User: My target is a polysaccharide deacetylase from Bacillaceae. Where does this antibody Fv sit on it?

Target: MWTNKRDWDHHSSKSLILTFDDGPSSVLVPILDILKKHEVKAMFFWQSRLLHKHRPWKRLLDDDHLIGGHSLRHRDLTRLSHEEQLHDITSNKRHIEQLTGQQMKYFRPPYGQFNEDTLEVLKMLGVTPFLWEVAGLDWEHKESPVHIVHNILNYAEDGSVILLHELKQTVTILDELITDLKAEGYSFELPPL

Starting Fv: VH: EVQLVESGGGLVQPGGSLRLSCATSGFYFEVYRMSWVRQPPGKALEWLGFIRSAFDGETTEYSASVKGRFSISRDNSQSILYLQMNTLRAEDSATYYCARQGVQSGAMHYWGQGTSVTVSS VL: DIVMTQSPSSLAVSAGEKVTMSCKSSQSLLDSKTGKNRLAWYQQKPGQSPKLLIYWASNRYSGVPDRFTGSGSGTDFTLTINGVQAEDLAVYYCKQNYNLETFGGGTKLELK

In silico complex, binder last:
């Protein structure tokens, strides 16, 4: 269960993992443009119900980002039986792999909620559960995006996994956020394969 | 693009007062600690004081050289930093800079171009 | 109050030479909570505002050329320019932010 990378064998000093939940969305291209400008790679955790052939998954992979799973429909998996979780996560994995041609190696439980059944299913599928350490709270600050900047710049530390979402307010702060995290000496990394 | 622009400098008599402004743009001003720094002609940089972010209560700290005579304030709605200078002396003649400090490093990442203050009779 | 002492006050070098300048603090700048030395270096070219070069004693700020290296810990710090170029003509200031803020007196770099 991953919330940070400080205990990894080849952890780089002063580095972060940037992640975006709940996509794919209509704001994906603006996010990818900002990330490319900064030469930053990130992880995107995608729901099956939002996948379709016109999503720019090819550009995302060409820019060396990672795609992980985020369930079929963003339900709280702990309210599902073991069999229902197995179906949900296996189907999410299959949908992403069929669309992209790449193996899904990472999964983020909706709402960060998981139980022993969730962990057992992920282990059976060879998929690593991936949480976070620092939340931007971007879903709460639609009207006051300054709080998103504050929450991340003040609490990020070496090895932090940063949680954001594919939201309009996230696009408005992302350029400043990356600029100032780099100014604080952070680099951005992806987890090992 | 981050911008800091000082204004309000000029010629003032000893014992007088002057208020400097630092207009900022291109960032969420409320998040950052802001400093004032001065430099007399041909001399070293001198830190004057800072004001903390809105999230840290906007409290101020001053160097001993100006404490009690200068005060720093901020208008977060307009993204403007102020320096009120009272009881001015000839030795206060300098170029005055504002600077935006890094949230974690505390270093002065961005500087304005400065505004000149001359105190003479 | 923390006193910052820089030496030499000025020096002249030829382009391509290695330059070393010193900054000493009256007390340790090592922040035990973070393990960081609270020391920064600034460059001020003639007629310009200062620019950040290095923070936390050894971290180069964005866009600063690799020829600038900060080192040292505790009370003794060094800025090194490896292969001085014409555009490096400036005054260099160290500054502590361990307890409030204090600049050093500066080191003026001139070209022969």
């Amino acid at each position: 269960m991953w919330t940070n990378k400080r205990d990894w064998d080849h952890h780089s000093s002063k580095s972060l993992i940037l992640t975006f939940d709940d996509g794919p969305s209509s704001v994906l291209v603006p996010i990818l443009d900002i990330l490319k400008k900064h030469e930053v790679k990130a992880m995107f955790f995608w729901q099956s119900r939002l996948l379709h052939k016109h999503r720019p998954w090819k550009r995302l992979l060409d820019d060396d980002h990672l795609i992980g799973g985020h369930s079929l429909r963003h339900r709280d998996l702990t309210r599902l039986s073991h069999e229902e979780q197995l179906h949900d996560i296996t189907s999410n994995k299959r949908h992403i792999e069929q669309l992209t041609g790449q193996q899904m190696k990472y999964f983020r439980p909706p709402y960060g909620q998981f139980n022993e059944d969730t962990l057992e299913v992920l282990k059976m599928l060879g998929v690593t559960p991936f949480l976070w350490e620092v939340a931007g709270l971007d879903w709460e600050h639609k009207e006051s995006p300054v709080h998103i900047v504050h929450n991340i710049l003040n609490y990020a530390e070496d090895g932090s996994v940063i949680l954001l979402h594919e939201l309009k307010q996230t696009v408005t702060i992302l350029d400043e956020l990356i600029t100032d995290l780099k100014a604080e000496g952070y680099s951005f990394e992806l987890p090992p394969l | 693009e981050v911008q800091l622009v000082e204004s309000g400098g000029g010629l003032v008599q000893p014992g007088g007062s002057l208020r400097l402004s630092c207009a900022t743009s291109g960032f969420y001003f409320e998040v950052y600690r802001m400093s004032w720094v001065r430099q007399p002609p041909g001399k070293a940089l001198e830190w004057l004081g800072f004001i903390r972010s809105a999230f840290d209560g906007e409290t101020t700290e001053y160097s001993a050289s100006v404490k009690g005579r200068f005060s720093i304030s901020r208008d977060n709605s307009q993204s403007i930093l102020y320096l009120q200078m009272n009881t001015l002396r000839a030795e206060d003649s300098a170029t005055y800079y504002c600077a935006r400090q890094g949230v974690q490093s505390g270093a002065m990442h961005y500087w304005g171009q400065g505004t000149s203050v001359t105190v003479s009779s | 109050d923390i006193v910052m002492t820089q030496s030499p006050s000025s020096l002249a070098v030829s382009a391509g030479e290695k330059v070393t300048m010193s900054c000493k603090s009256s007390q340790s700048l090592l922040d035990s909570k973070t393990g960081k030395n609270r020391l920064a270096w600034y460059q001020q070219k003639p007629g310009q505002s200062p620019k950040l070069l290095i923070y936390w004693a050894s971290n180069r700020y964005s866009g600063v050329p690799d020829r600038f290296t900060g080192s040292g810990s505790g009370t003794d710090f060094t800025l090194t320019i490896n292969g001085v170029q014409a555009e490096d003509l400036a005054v260099y200031y160290c500054k502590q932010n361990y307890n409030l803020e204090t600049f050093g007196g500066g080191t003026k770099l001139e070209l022969k």

Advisor: It covers a mostly helical site, spanning Pro145 to Ala156 and Thr172 to Tyr186, plus Lys14. Target residues have no prefix, while H: and L: mark the binder's heavy and light chains, each numbered sequentially. All structures and outcomes here are computed, not measured.

User: H:Tyr32 in CDR-H1 lies against Leu153 and hydrogen-bonds to Glu176 and Asp180. Might H:Y32E be expected to bind more poorly?

Advisor: Yes, far poorer binding is expected, and no reliable pose emerges. Glutamate probably suffers from facing acidic residues while giving up the ring's packing.

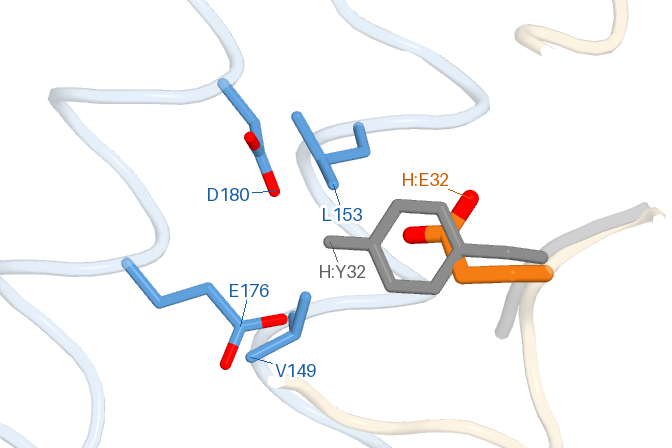
H:Y32E overlaid on the starting pose near Val149, Leu153, Glu176 and Asp180, with the old side chain gray, the new orange and target residues blue. These views use one predicted model apiece and draw its polar contacts as dashes; only those that persist from model to model count as bonds in the text.

User: H:Glu58 in CDR-H2 has no stable target contact. After H:E58D, does predicted binding go down?

Advisor: No, it goes up, and this mutant becomes the baseline. The shorter aspartate makes no stable contact either, so the contacts don't explain the gain.

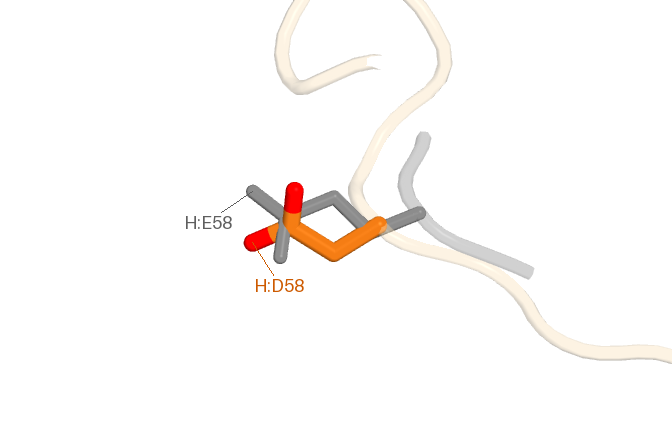
H:E58D, with no target residue near enough to show.

User: H:Gly102 in CDR-H3 just grazes Glu184. Weaker or stronger with H:G102I?

Advisor: Much weaker, by prediction. Isoleucine rests against Glu184, but H:Ser105 loses its backbone hydrogen bond to that residue, H:Gln104 its packing against Tyr186, and H:Tyr28 its contact with Pro145. The added bulk may displace the loop.

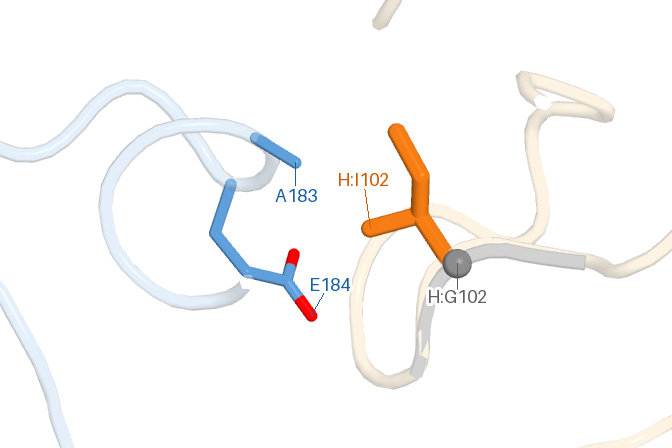
H:G102I beside Ala183 and Glu184.

User: H:Tyr110 in CDR-H3 only brushes Thr179. Might H:Y110F bind more poorly?

Advisor: Yes, much poorer binding is expected, with no dependable placement on the target. Only the hydroxyl is removed, which suggests it matters, though that faint contact doesn't reveal why.

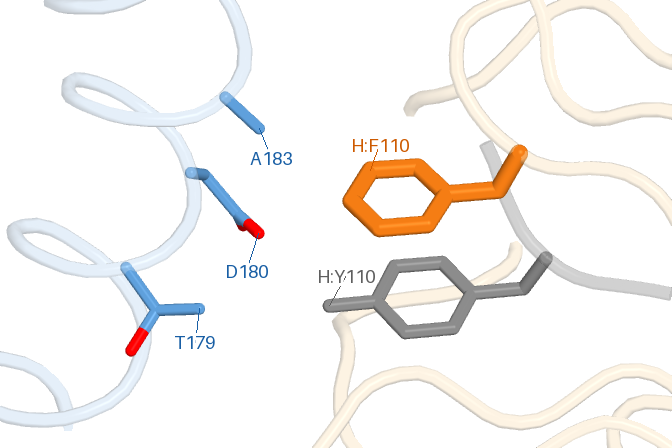
H:Y110F near Thr179, Asp180 and Ala183.

User: L:Tyr61 in CDR-L2 rests on Ala183. After L:Y61G, does binding go down?

Advisor: Yes, predicted binding goes down. Glycine keeps no lasting target contact, presumably because it has no side chain to cover the alanine's methyl group.

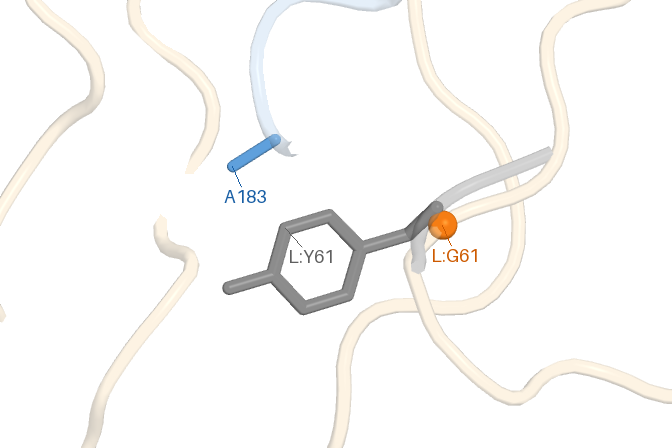
L:Y61G with Ala183.

User: H:Tyr28 in CDR-H1 covers Pro145, Val146, Val149 and Ile173, and its backbone hydrogen-bonds to Glu176. Weaker or stronger with H:Y28M?

Advisor: Weaker, as modelled. Methionine keeps the backbone bond and touches Val146, Ile173 and Glu176, but misses Pro145 and Val149, while H:Val31 loses contact with His150. A broad ring seems to cover this hydrophobic patch better than a flexible chain.

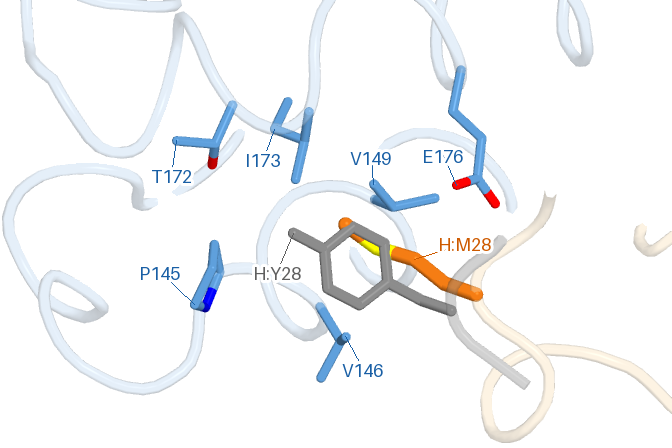
H:Y28M among Pro145, Val146, Val149, Ile173 and Glu176.

User: Back to H:Tyr110 and its slight contact with Thr179. Should we expect poorer binding from H:Y110L?

Advisor: Yes, the prediction is far poorer. Leucine finds no consistent target contact, and H:Gln104 stops packing against Tyr186. Since phenylalanine also fares badly, the whole tyrosine may help support the shape of CDR-H3.

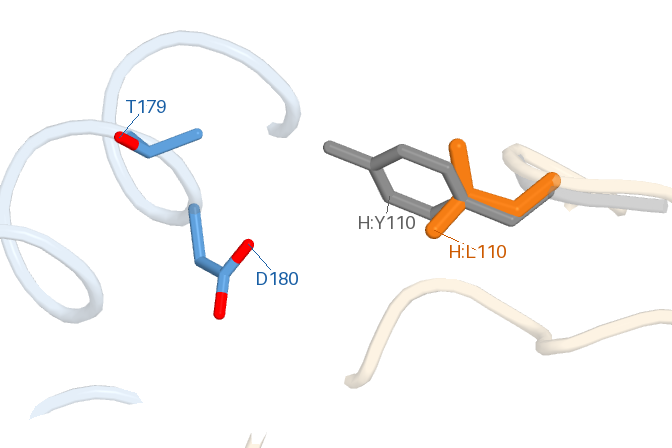
H:Y110L near Thr179 and Asp180.

User: And L:Tyr61, the ring on Ala183: does binding drop after L:Y61I?

Advisor: Yes, predicted binding drops sharply, and the pose becomes uncertain. Taken with the glycine result, this suggests the spot suits a flat ring, which branched hydrophobic bulk cannot replace.

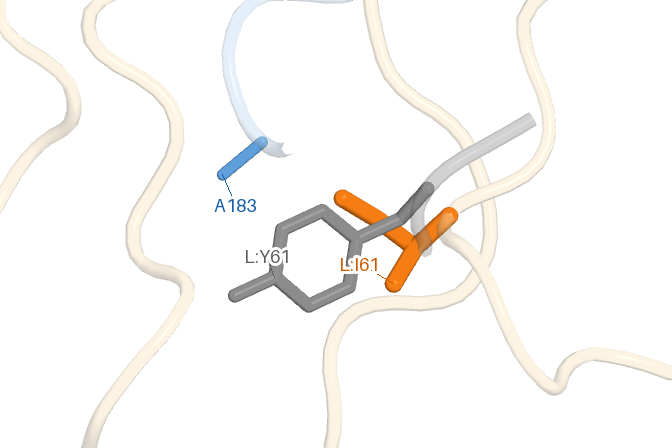
L:Y61I with Ala183.

User: H:Y32K replaces the tyrosine that meets Leu153, Glu176 and Asp180. Weaker or stronger?

Advisor: Far weaker in the prediction, with no convincing bound arrangement. Lysine complements the acids in charge, yet fares badly, as glutamate does. The position probably needs tyrosine's combination of ring packing and a well-placed hydroxyl.

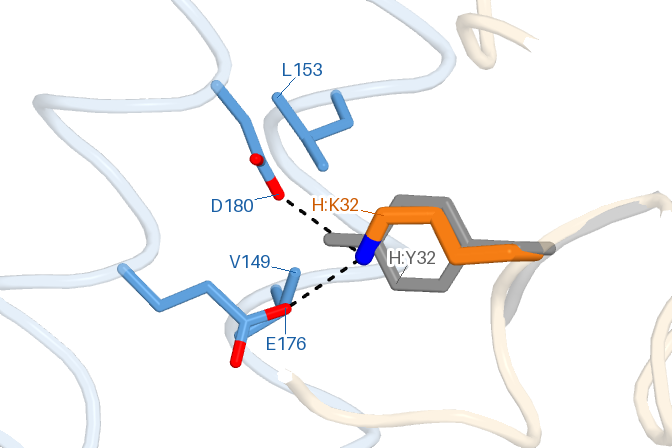
H:Y32K near Val149, Leu153, Glu176 and Asp180.

User: The backbone of H:Ser105 in CDR-H3 hydrogen-bonds to Glu184. Might H:S105D bind more poorly?

Advisor: Yes, far poorer binding is expected, and the Fv cannot be placed reliably. Aspartate would bring a negative charge next to Glu184, likely causing repulsion and perhaps crowding.

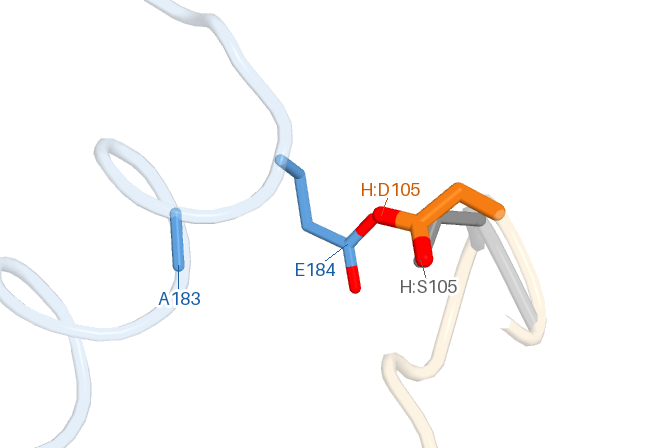
H:S105D overlaid on the baseline pose by Ala183 and Glu184.

User: H:Arg100 in CDR-H3 forms a salt bridge with Asp180. After H:R100Y, does binding go down?

Advisor: Yes, predicted binding falls steeply, leaving no trustworthy pose. Neutral tyrosine cannot form the salt bridge, which is the likely cost.

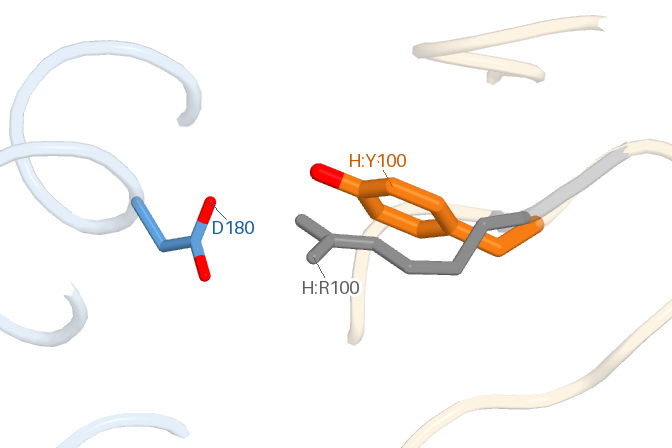
H:R100Y overlaid on the baseline pose by Asp180.

User: The framework residue L:Tyr55 leans on Glu184 and hydrogen-bonds to the backbone of Ala183, Glu184 and Gly185. Weaker or stronger with L:Y55F?

Advisor: Stronger, by prediction, so it joins H:E58D in the baseline. Phenylalanine keeps the packing against Glu184 without the hydrogen bonds. Burying a hydroxyl means stripping away its water, and those bonds may not repay that cost.

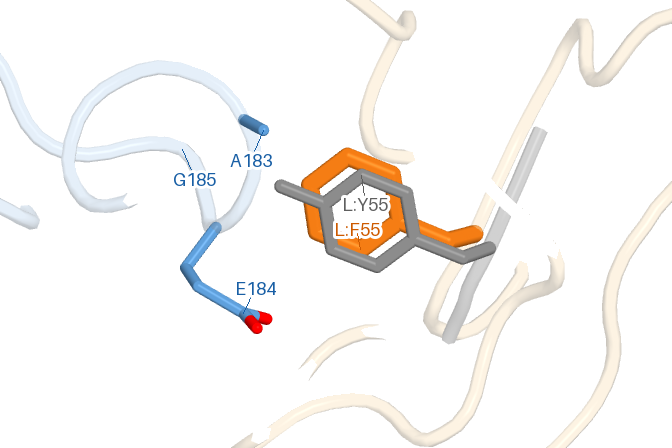
L:Y55F beside Ala183, Glu184 and Gly185.

User: H:Val31 in CDR-H1 sits against Val149 and His150. Might H:V31E be expected to bind less well?

Advisor: Yes, much weaker binding is expected, with no well-defined complex. A longer, charged side chain is probably a poor match for the nonpolar surface of Val149.

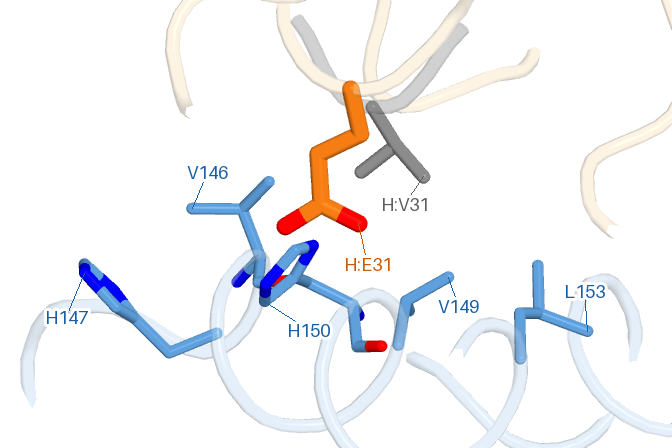
H:V31E overlaid on the baseline pose near Val146, Val149, His150 and Leu153.

User: In this baseline, H:Ser105 hydrogen-bonds to Glu184 through both backbone and side chain. Does binding fall after H:S105Y?

Advisor: Yes, modelled binding falls a long way, and the docking is uncertain. Tyrosine has a hydroxyl too, but at the end of a large ring. With aspartate also disfavored, a small, neutral hydrogen-bond donor seems to fit best.

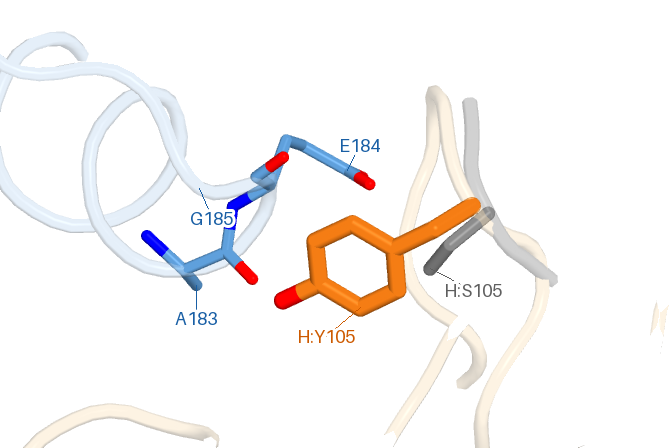
H:S105Y overlaid on the baseline pose by Ala183, Glu184 and Gly185.

User: L:Phe55 now lies against Glu184. Weaker or stronger with L:F55H?

Advisor: Weaker, as computed. Histidine still contacts Glu184, but H:Ser105 loses its side-chain hydrogen bond there. Phenylalanine outperforms both tyrosine and histidine, perhaps because a nonpolar ring better accommodates the pairing of that serine with Glu184.

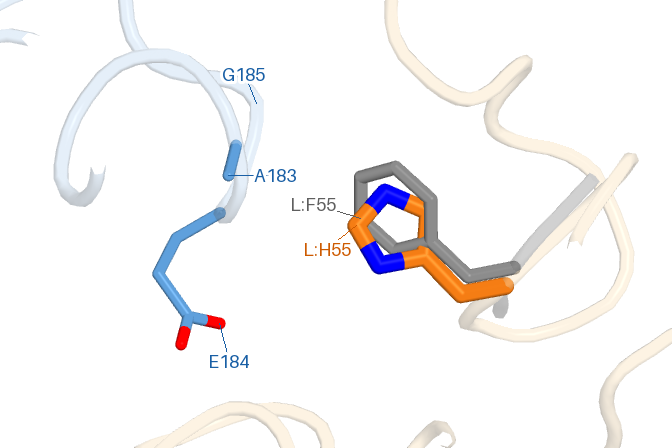
L:F55H beside Ala183, Glu184 and Gly185.

User: H:Glu30 in CDR-H1 rests against Val146. Might H:E30A bind more poorly?

Advisor: No, predicted binding is similar, and the baseline keeps glutamate. Alanine only skims Val146, suggesting that neither the fuller contact nor the charge contributes much.

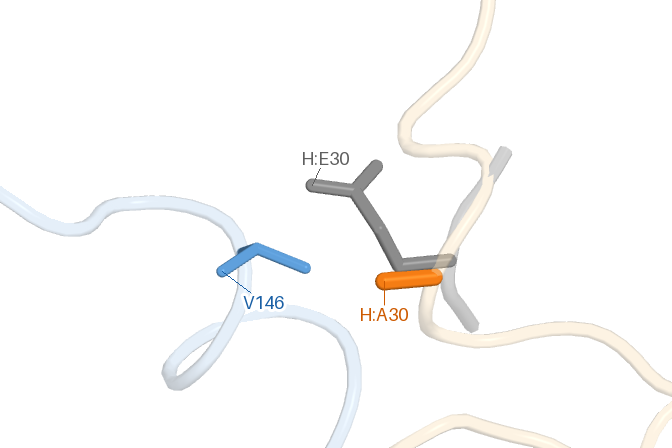
H:E30A with Val146.

User: H:Gln104 in CDR-H3 hydrogen-bonds to Tyr186 and the backbone of Leu153 and Ala156. It also nestles against Glu184 and Tyr186, and its own backbone bonds to Glu184. After H:Q104P, does binding go down?

Advisor: Yes, it is predicted to go down. Proline retains only the packing against Glu184, and although H:His109 gains a hydrogen bond to that residue, it apparently cannot compensate. Proline lacks both the side-chain amide and a backbone NH, which likely explains the lost bonds.

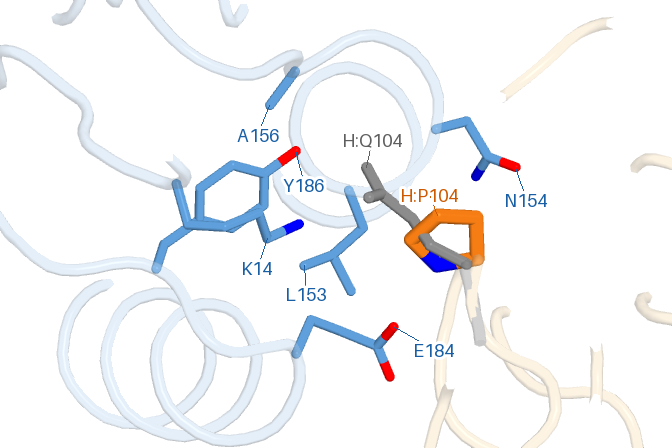
H:Q104P near Leu153, Ala156, Glu184 and Tyr186.

User: Which design is best overall?

Advisor: The H:E58D/L:Y55F mutant. It is predicted to bind far better than the starting Fv, and its interface is modelled with confidence.

Final Fv: VH: EVQLVESGGGLVQPGGSLRLSCATSGFYFEVYRMSWVRQPPGKALEWLGFIRSAFDGDTTEYSASVKGRFSISRDNSQSILYLQMNTLRAEDSATYYCARQGVQSGAMHYWGQGTSVTVSS VL: DIVMTQSPSSLAVSAGEKVTMSCKSSQSLLDSKTGKNRLAWYQQKPGQSPKLLIFWASNRYSGVPDRFTGSGSGTDFTLTINGVQAEDLAVYYCKQNYNLETFGGGTKLELK

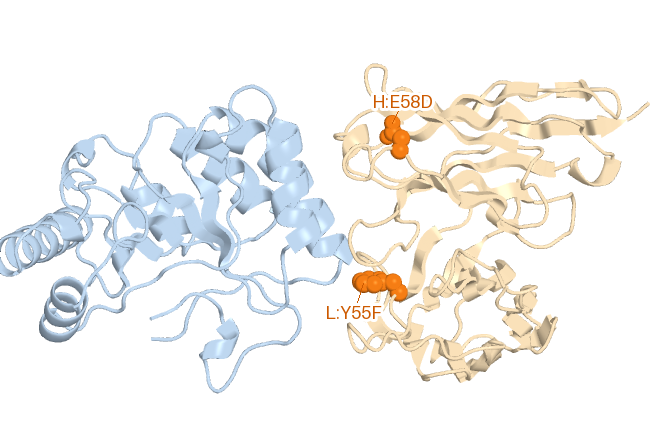
The final complex, with the target pale blue, the binder pale orange and the H:E58D/L:Y55F side chains as orange spheres.

User: So what does this target want from a binder?

Advisor: The predictions favor hydrophobic cover around Val146 and Val149: a broad ring at H:Tyr28 and a compact nonpolar residue at H:Val31. H:Phe55 and H:Val103 lie along the same stretch, though neither is tested. Toward the acidic residues, they favor H:Tyr32 bonding to Glu176 and Asp180, the positive charge of H:Arg100 at Asp180, and small, neutral H:Ser105 at Glu184. The amide of H:Gln104 reaches Tyr186 and the target backbone.

Around that core, they prefer a nonpolar ring at L:Phe55, tyrosine at L:61 over Ala183, glycine at H:102 and tyrosine at H:110. Aspartate at H:58 helps for unclear reasons, and H:30 tolerates alanine.

They disfavor acids at H:31, H:32 and H:105, lysine at H:32, bulk at H:102 or H:105, and proline at H:104. They also caution against assuming that a residue with little target contact is free to change.